Mutating a nanobody against a Sel1 repeat protein

The target is a Sel1 repeat protein from Kingella negevensis, possibly a single domain of it. Its site is largely helical, with aromatic and aliphatic side chains lying beside several acidic ones.

Target sequence: MKMRAILLAGLMVSSTFTYADKQFTEAEVHEYRQMMQEVGEDWRADNSKAAFAKVKILAKKGFPEAQYILGTLYHDGEGTEANKAQATIWYRKAINQSTNPQIATLAREALTDLEQNRQ

Starting nanobody: QVQLVESGGGLVQAGGSLRLSCAASGFTIKFSPVHWYRQAPGKEREWVAAINYRGSSTHYADSVKGRFTISRDNAKNTVYLQMNSLKPEDTAVYYCNVEVFWMPGEPENYWGQGTQVTVSA

A model of the two together, with the target as the first chain:
């Protein structure tokens, strides 16, 4: 099954919504990429708490990719205590972002999995 | 340096088994779905299997259902394809594919160089 075939791109309706969308400057995107490289290094070095802290910073800035990842960290208890309520909150934030429909699809699948108490 | 490396291919008699590995370096696959594809000589690349980020959902092409099992070990940054009851028509180069969605900008598709699987009658 192709993951892109699950996308509900026709439901984005992003041209009419303004409340959840944030545009980032090239400088902000560059900083995001640098910090996410550091997160990858943290994961490889088993520094889960440092990775969690960095992802949380980026998620609070509104990056849907970081909101999805933060949801997975709370879901799985990676670098933080597992927390279903927090995972749900951050997955829903990522789902509601119109700027990255592929992330919204991933977050929706992960939220469904969380609600079914899958491991 | 971002890299996917497939391994575990080889020559096997029909009815045999192989386990393929796809190891990522330079980036984490922990947050992405991962796919296996295959391409036989003179044919188009064919989707084989998919697994979600935590391994709780898997999907298979009809031609391999019941014989192949996709799995992942996020701690090792690796995805596996266990191939049982192999048939000559499974002969192909096998590729893993990861779409990186968690970085802002254009989605990036990463492909490995592939590993050859040859199934003799």
């Amino acid at each position: 099954m192709k993951m892109r075939a699950i996308l509900l791109a026709g439901l984005m309706v992003s041209s009419t919504f303004t409340y959840a969308d944030k545009q980032f400057t090239e400088a902000e995107v560059h900083e995001y990429r640098q910090m996410m490289q550091e997160v990858g290094e943290d994961w490889r070095a088993d520094n889960s708490k440092a990775a969690f802290a960095k992802v949380k910073i980026l998620a609070k800035k509104g990056f849907p990719e970081a909101q999805y990842i933060l949801g997975t960290l709370y879901h799985d208890g990676e670098g933080t205590e597992a927390n279903k309520a927090q995972a749900t909150i951050w997955y829903r934030k990522a789902i509601n972002q119109s700027t990255n429909p592929q992330i919204a699809t991933l977050a929706r699948e992960a939220l469904t999995d969380l609600e079914q108490n899958r491991q | 340096q971002v890299q996917l490396v497939e391994s575990g291919g080889g020559l096997v008699q029909a009815g045999g088994s192989l386990r393929l590995s796809c190891a990522a370096s330079g980036f984490t696959i922990k947050f992405s779905p991962v796919h296996w594809y295959r391409q036989a000589p003179g044919k188009e690349r064919e989707w084989v299997a998919a697994i979600n980020y935590r391994g709780s959902s898997t999907h298979y092409a009809d031609s391999v259902k019941g014989r192949f099992t996709i799995s992942r070990d996020n701690a090792k940054n690796t995805v596996y394809l266990q191939m049982n009851s192999l048939k000559p028509e499974d002969t192909a180069v096998y590729y893993c594919n990861v779409e990186v969605f968690w970085m802002p900008g254009e989605p990036e598709n990463y492909w490995g160089q592939g590993t050859q699987v040859t199934v003799s009658a």

Numbering runs sequentially along each chain, without an antibody numbering scheme. All structures and outcomes are computational predictions, and none has experimental confirmation.

At the start, the nanobody's CDR1 loop lies against target W43, I69 and L73, CDR2 meets target D76 and D113, and CDR3 reaches target Y32 and its neighbors. Mutations are always in the nanobody, and each design is built on and compared with the best design so far.

Design 1 is F31Y+Y53M. F31 packs against target W43, I69 and L73, while Y53 touches target T72 and hydrogen-bonds to H75, D76 and Y91. The pair underperforms the start by a wide margin in silico and yields no reliable pose. Adding a hydroxyl in a hydrophobic patch or removing one from polar partners could each be responsible.

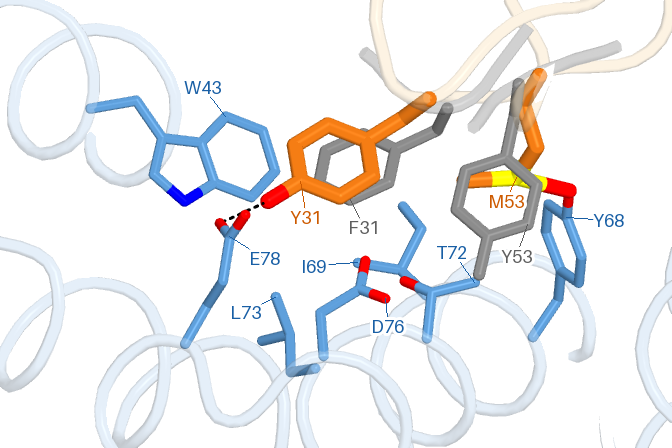
F31Y+Y53M near target W43, I69, T72 and D76, with old side chains gray, new ones orange and target residues blue. The close-ups each come from a single predicted structure, whose polar contacts are dashed; the description keeps to bonds found in a majority of the models.

Design 2 is F101V+G105Q, both in CDR3. F101 rests on target Q102, I103 and L106, and G105 grazes target R33. This design outperforms the start in silico and is carried forward. V101 contacts target Y68, I103 and L106, Q105 brushes target V29 and R33, and nanobody E99 gains a hydrogen bond to target Q102. A compact hydrophobic residue seems sufficient at 101, though neither mutation can be credited alone.

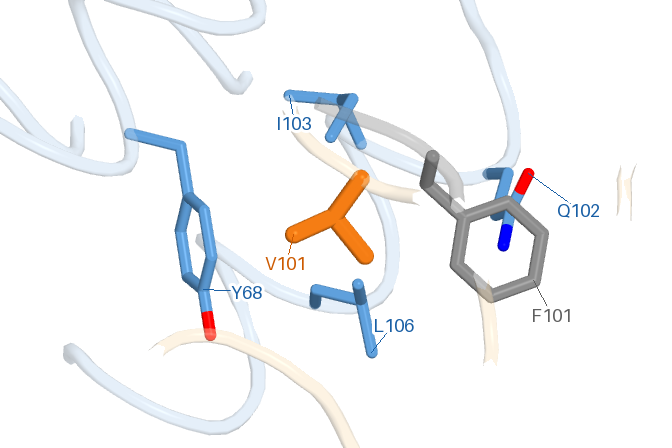
F101V with target Y68, Q102, I103 and L106.

Design 3 is G26W+T28I, in CDR1, where G26 skims target R44 and T28 skims target W43. The computed result is about level, so neither is kept. W26 packs against target W43 and R44, and I28 finds no lasting partner. Nanobody Y53 loses its hydrogen bonds, which may offset the added packing.

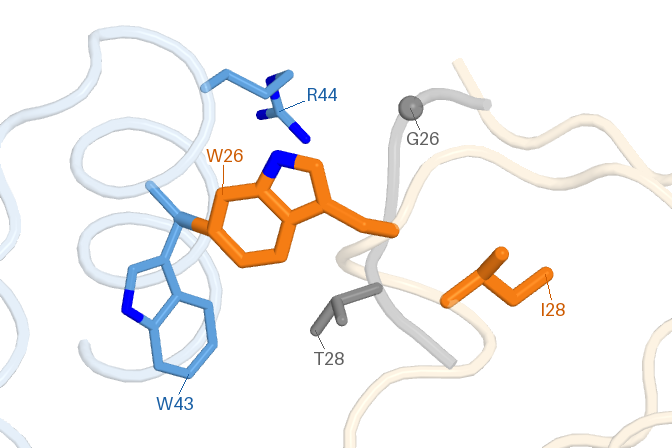
G26W+T28I with target W43 and R44, the old binder overlaid on the new pose.

Design 4 is P104R. This CDR3 proline lies against target Y32 and E65, with a backbone hydrogen bond to target R33. In silico, the mutant outperforms the best design so far and replaces it. R104 keeps those contacts, adds target F24 and F63, and forms a salt bridge with E65. Arginine probably suits this spot because its long chain can lie along aromatic rings while its charged tip meets the acid.

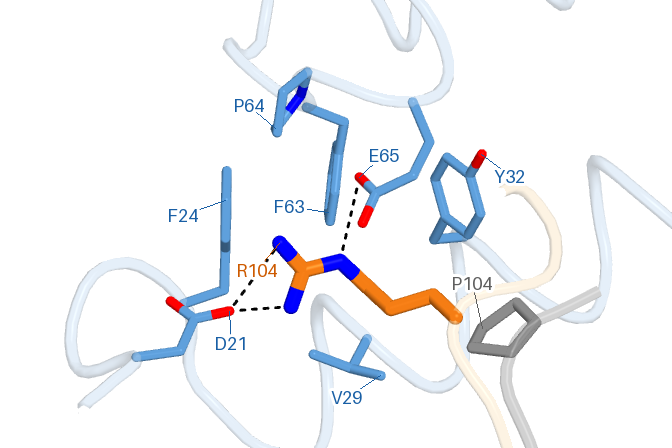
P104R with target F24, Y32, F63 and E65.

Design 5 is V101L+W102D. V101 now touches target Q102 and I103, while W102 packs against target M36, E65 and I69 and hydrogen-bonds through its backbone to Y32. The design underperforms in silico. The pose moves, L101 takes over the contacts with target Y32 and I69, and D102 retains only M36. Trading a large ring for a negative charge near target E65 is a plausible cause.

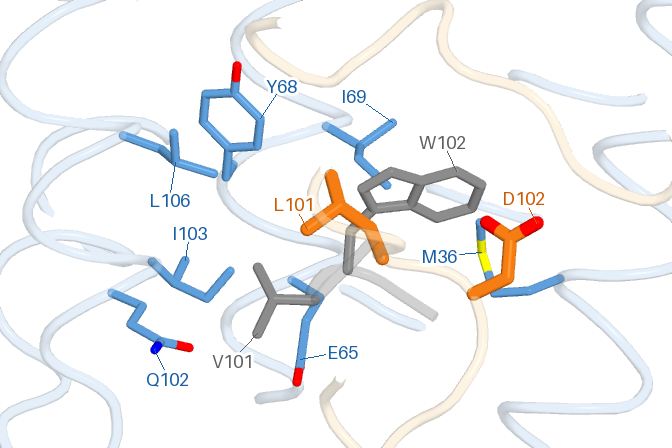
V101L+W102D with target M36, E65, Y68, I69 and I103.

Design 6 is E99Q+V101F. E99 only grazes target L106, and V101 sits on target Q102 and I103. The prediction shows no real change, and the pair is not kept. In a shifted pose, F101 regains target L106 and Q99 has no stable contact. Position 101 appears to tolerate both small and large hydrophobic side chains.

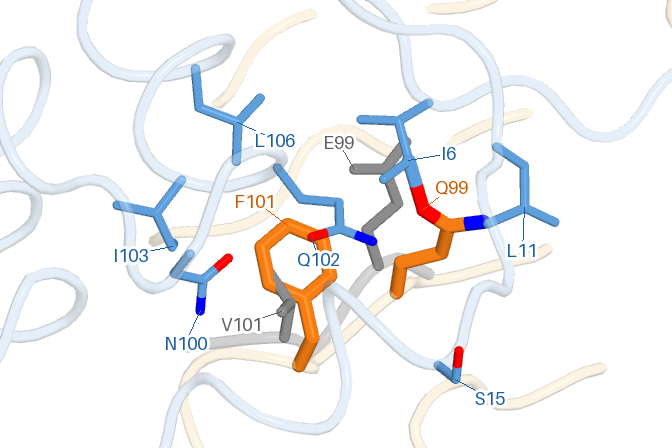
E99Q+V101F with target Q102, I103 and L106.

Design 7 is G26D, at the glycine that skims target R44. On its own, this mutation underperforms in silico. D26 still only brushes R44, without a salt bridge, so the contacts do not explain the loss.

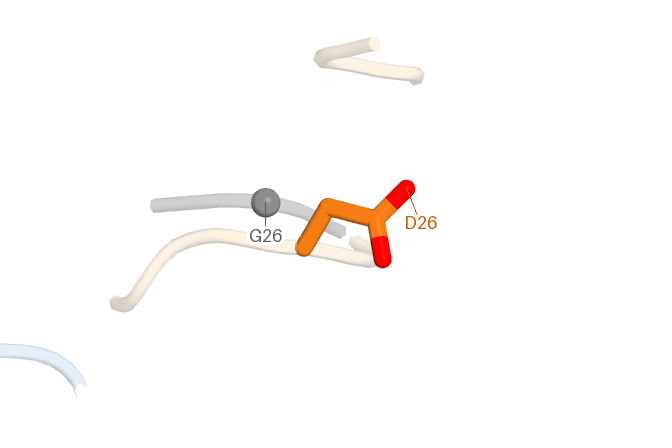
G26D, with no target residue close enough to be drawn.

Design 8 is S56N+N109D. S56 in CDR2 hydrogen-bonds to target D113, and N109 in CDR3 has no regular partner. Together they underperform heavily in silico. N56 keeps the hydrogen bond and D109 remains out of steady contact, but the pose shifts. These contacts leave the cause unclear.

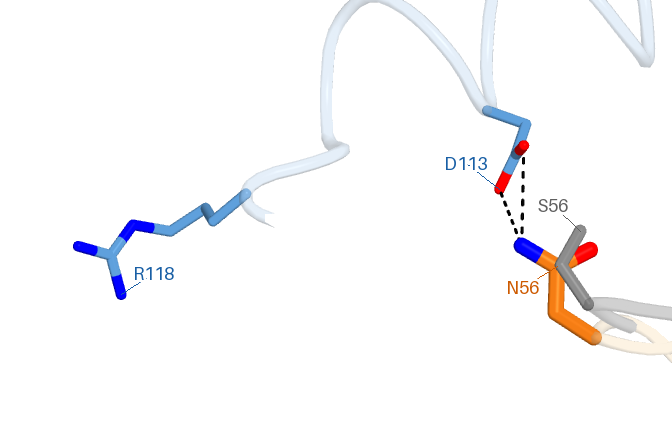
S56N with target D113 and R118.

Design 9 is R54T. R54 in CDR2 lies against target H75 and forms salt bridges with target D76 and D113. The mutant underperforms sharply in silico. The pose changes, and T54 makes only glancing contact with D113. Threonine is short and neutral, so it likely lacks both the reach and the charge to join these acids.

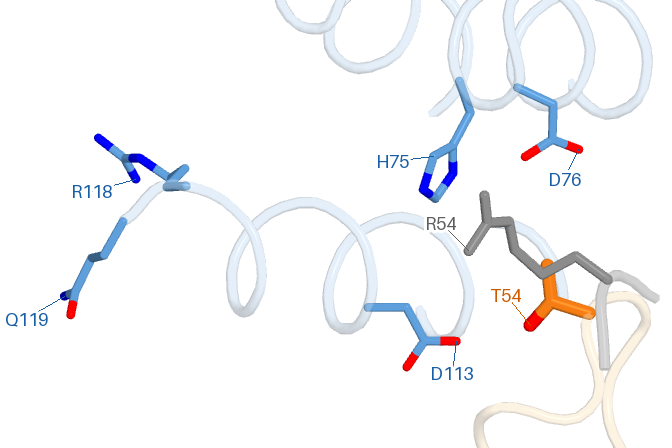
R54T with target H75, D76, D113 and Q119.

Design 10 is F31V+M103Y. F31 packs against target I69 and L73 and has a backbone hydrogen bond to Y68, while M103 lightly touches target Y32 and R33. In silico, this combination underperforms by a large margin. In the altered pose, V31 keeps the backbone bond and touches target W43 and I69 but loses L73, and Y103 stays peripheral. Valine may be too small for the patch, although Y103 could share the blame.

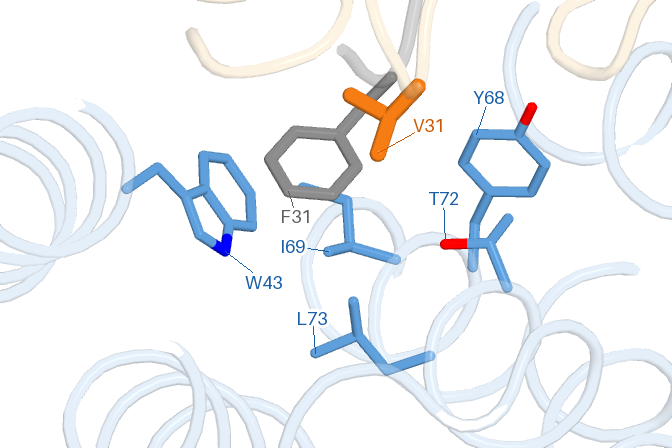
F31V with target W43, Y68, I69 and L73.

Design 11 is F31W+E99D. Again F31 starts on target Y68, I69 and L73, with E99 grazing target L106. The pair outperforms the best design so far in silico, and both mutations are carried forward. W31 keeps the backbone bond, spreads across target V39, W43, I69, T72 and L73, and hydrogen-bonds to T72. Tryptophan offers a broad ring and a hydrogen-bond donor, and since D99 has no steady contact, W31 is the likelier contributor, though it is not tested alone.

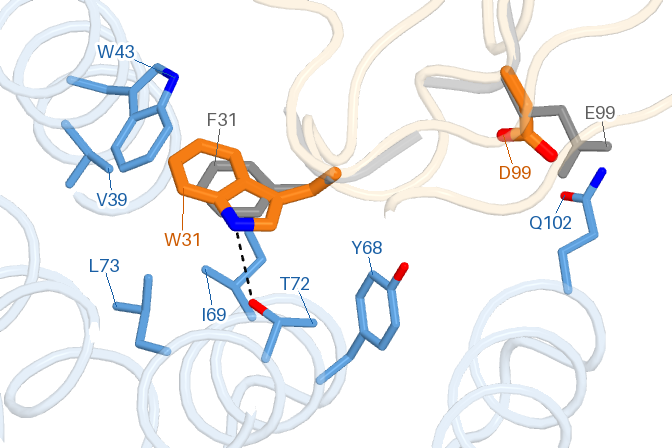
F31W+E99D with target V39, W43, I69, T72 and L73.

Design 12 is Y53N+R104H. Y53 packs against target T72 and D76 and hydrogen-bonds to D76, while R104 lies among target F24, Y32 and F63 and pairs with E65. The result underperforms markedly in silico. The pose shifts, N53 bonds to target Y68 instead, and nanobody W31 loses its backbone bond to that residue. H104 keeps the aromatic contacts but exchanges the salt bridge for a hydrogen bond. Lost bulk at 53 and lost charge at 104 may both matter.

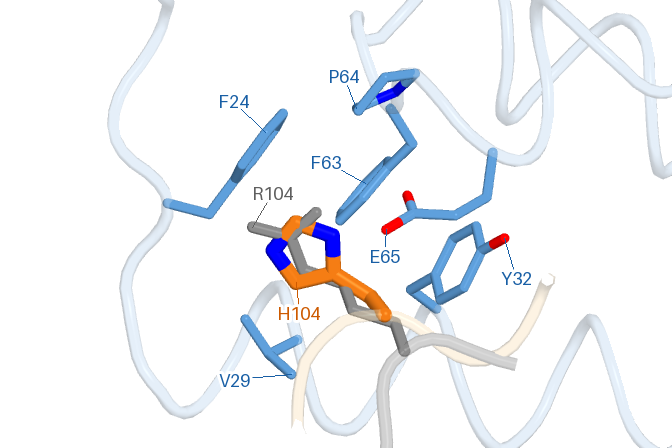
R104H with target F24, Y32, F63 and E65.

Design 13 is G26A+Y53G. G26 borders target R44, and Y53 rests on target T72 and D76. This design underperforms substantially in silico. A26 gains a backbone hydrogen bond to R44, but G53 has no stable contact, and the shifted pose again costs nanobody W31 its backbone bond. The tyrosine may help seat the neighboring loop as well as its own.

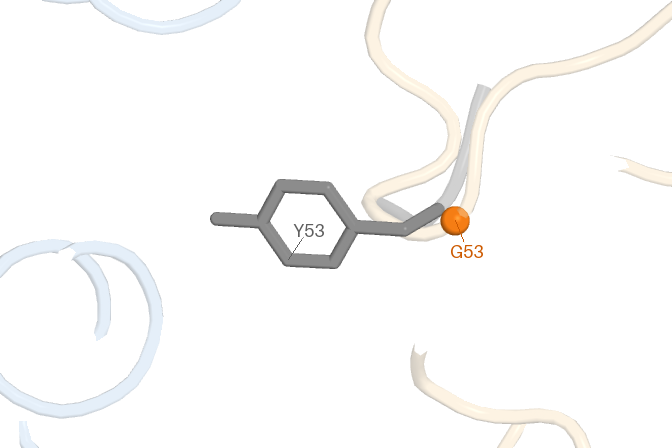
Y53G with the old binder overlaid on the new pose and no target residue close enough to be drawn.

Design 14 is R54T, now alongside W31 and D99. Here R54 bridges target D76 and D113 and also contacts target H75 and Q119. Once more the mutant underperforms steeply in silico, with T54 just brushing D113. The repeat supports the inference that this acidic corner needs a long, positive side chain.

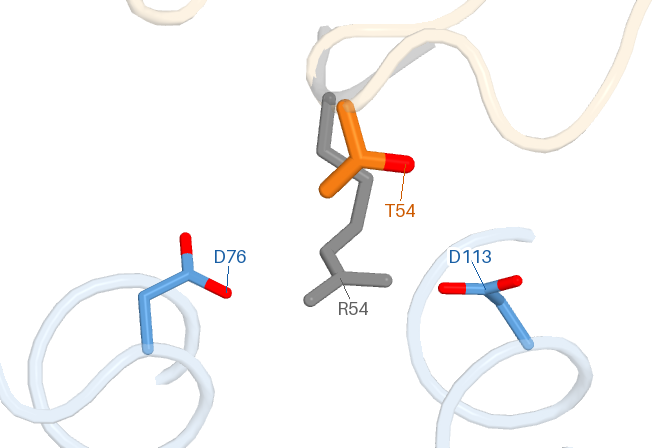
R54T with target D76 and D113, the old binder overlaid on the new pose.

Design 15 is Y53K+R104L, replacing the tyrosine on target T72 and D76 and the arginine paired with target E65. It underperforms by a long way in silico. K53 touches target Y68 and T72 but forms no salt bridge with D76, and nanobody K30 loses its own. L104 still packs against target Y32 and F63 but cannot neutralize E65. Placing a positive charge near an acid is apparently not enough unless the two meet.

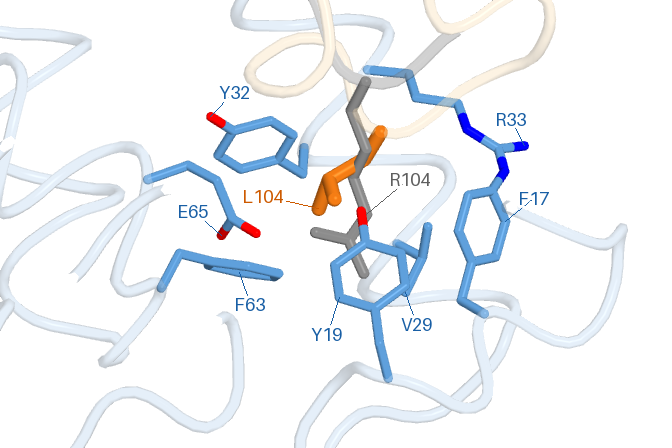
R104L with target Y19, Y32, F63 and E65.

Design 16 is P33A+R104F. P33 in CDR1 rests on target L106, and R104 contacts target F24, Y32, R33, F63 and E65. In silico, the pair underperforms severely. The pose moves and A33 loses L106. F104 keeps the aromatic packing but gives up the salt bridge and the backbone bond to R33. Packing alone may not replace arginine, though every replacement of R104 comes with a second mutation.

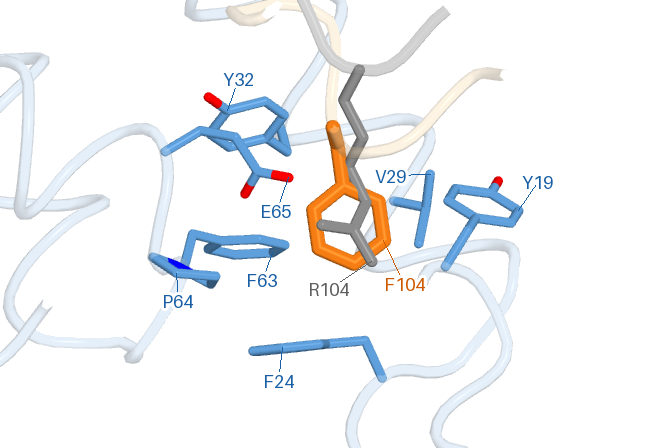
R104F with target F24, Y32, F63 and E65.

The overall best is design 11, carrying F31W+E99D+F101V+P104R+G105Q. It far outperforms the start in silico, and its interface is predicted with confidence.

Final nanobody: QVQLVESGGGLVQAGGSLRLSCAASGFTIKWSPVHWYRQAPGKEREWVAAINYRGSSTHYADSVKGRFTISRDNAKNTVYLQMNSLKPEDTAVYYCNVDVVWMRQEPENYWGQGTQVTVSA

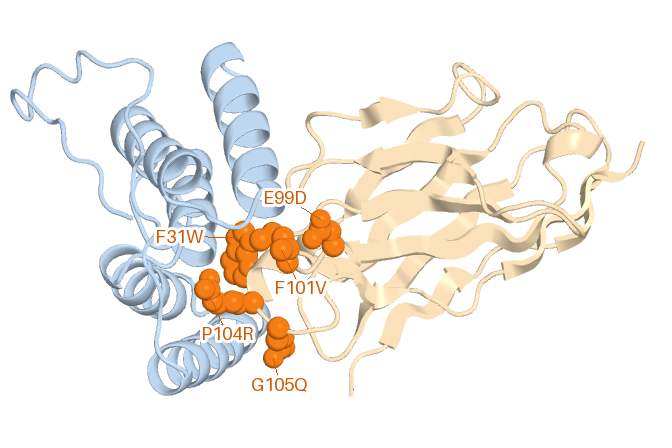
The final complex, with the target pale blue, the binder pale orange and side chains that differ from the start as orange spheres.

For this target, the predictions favor large aromatic side chains flanked by well-placed positive charges. The clearest evidence, from single mutations, is for arginine at nanobody position 54, between target D76 and D113, and at 104, against target E65 and its aromatic neighbors. Paired mutations point to tryptophan at 31 on the patch around target W43 and I69, tyrosine at 53 beside target T72 and D76, and tryptophan at 102 against target M36 and I69. Nanobody K30, P33 and S56 supply supporting contacts, and position 101 accepts valine or phenylalanine. The predictions argue against shrinking the aromatic anchors, removing either arginine's charge, or placing aspartate at 26 or, less certainly, at 102.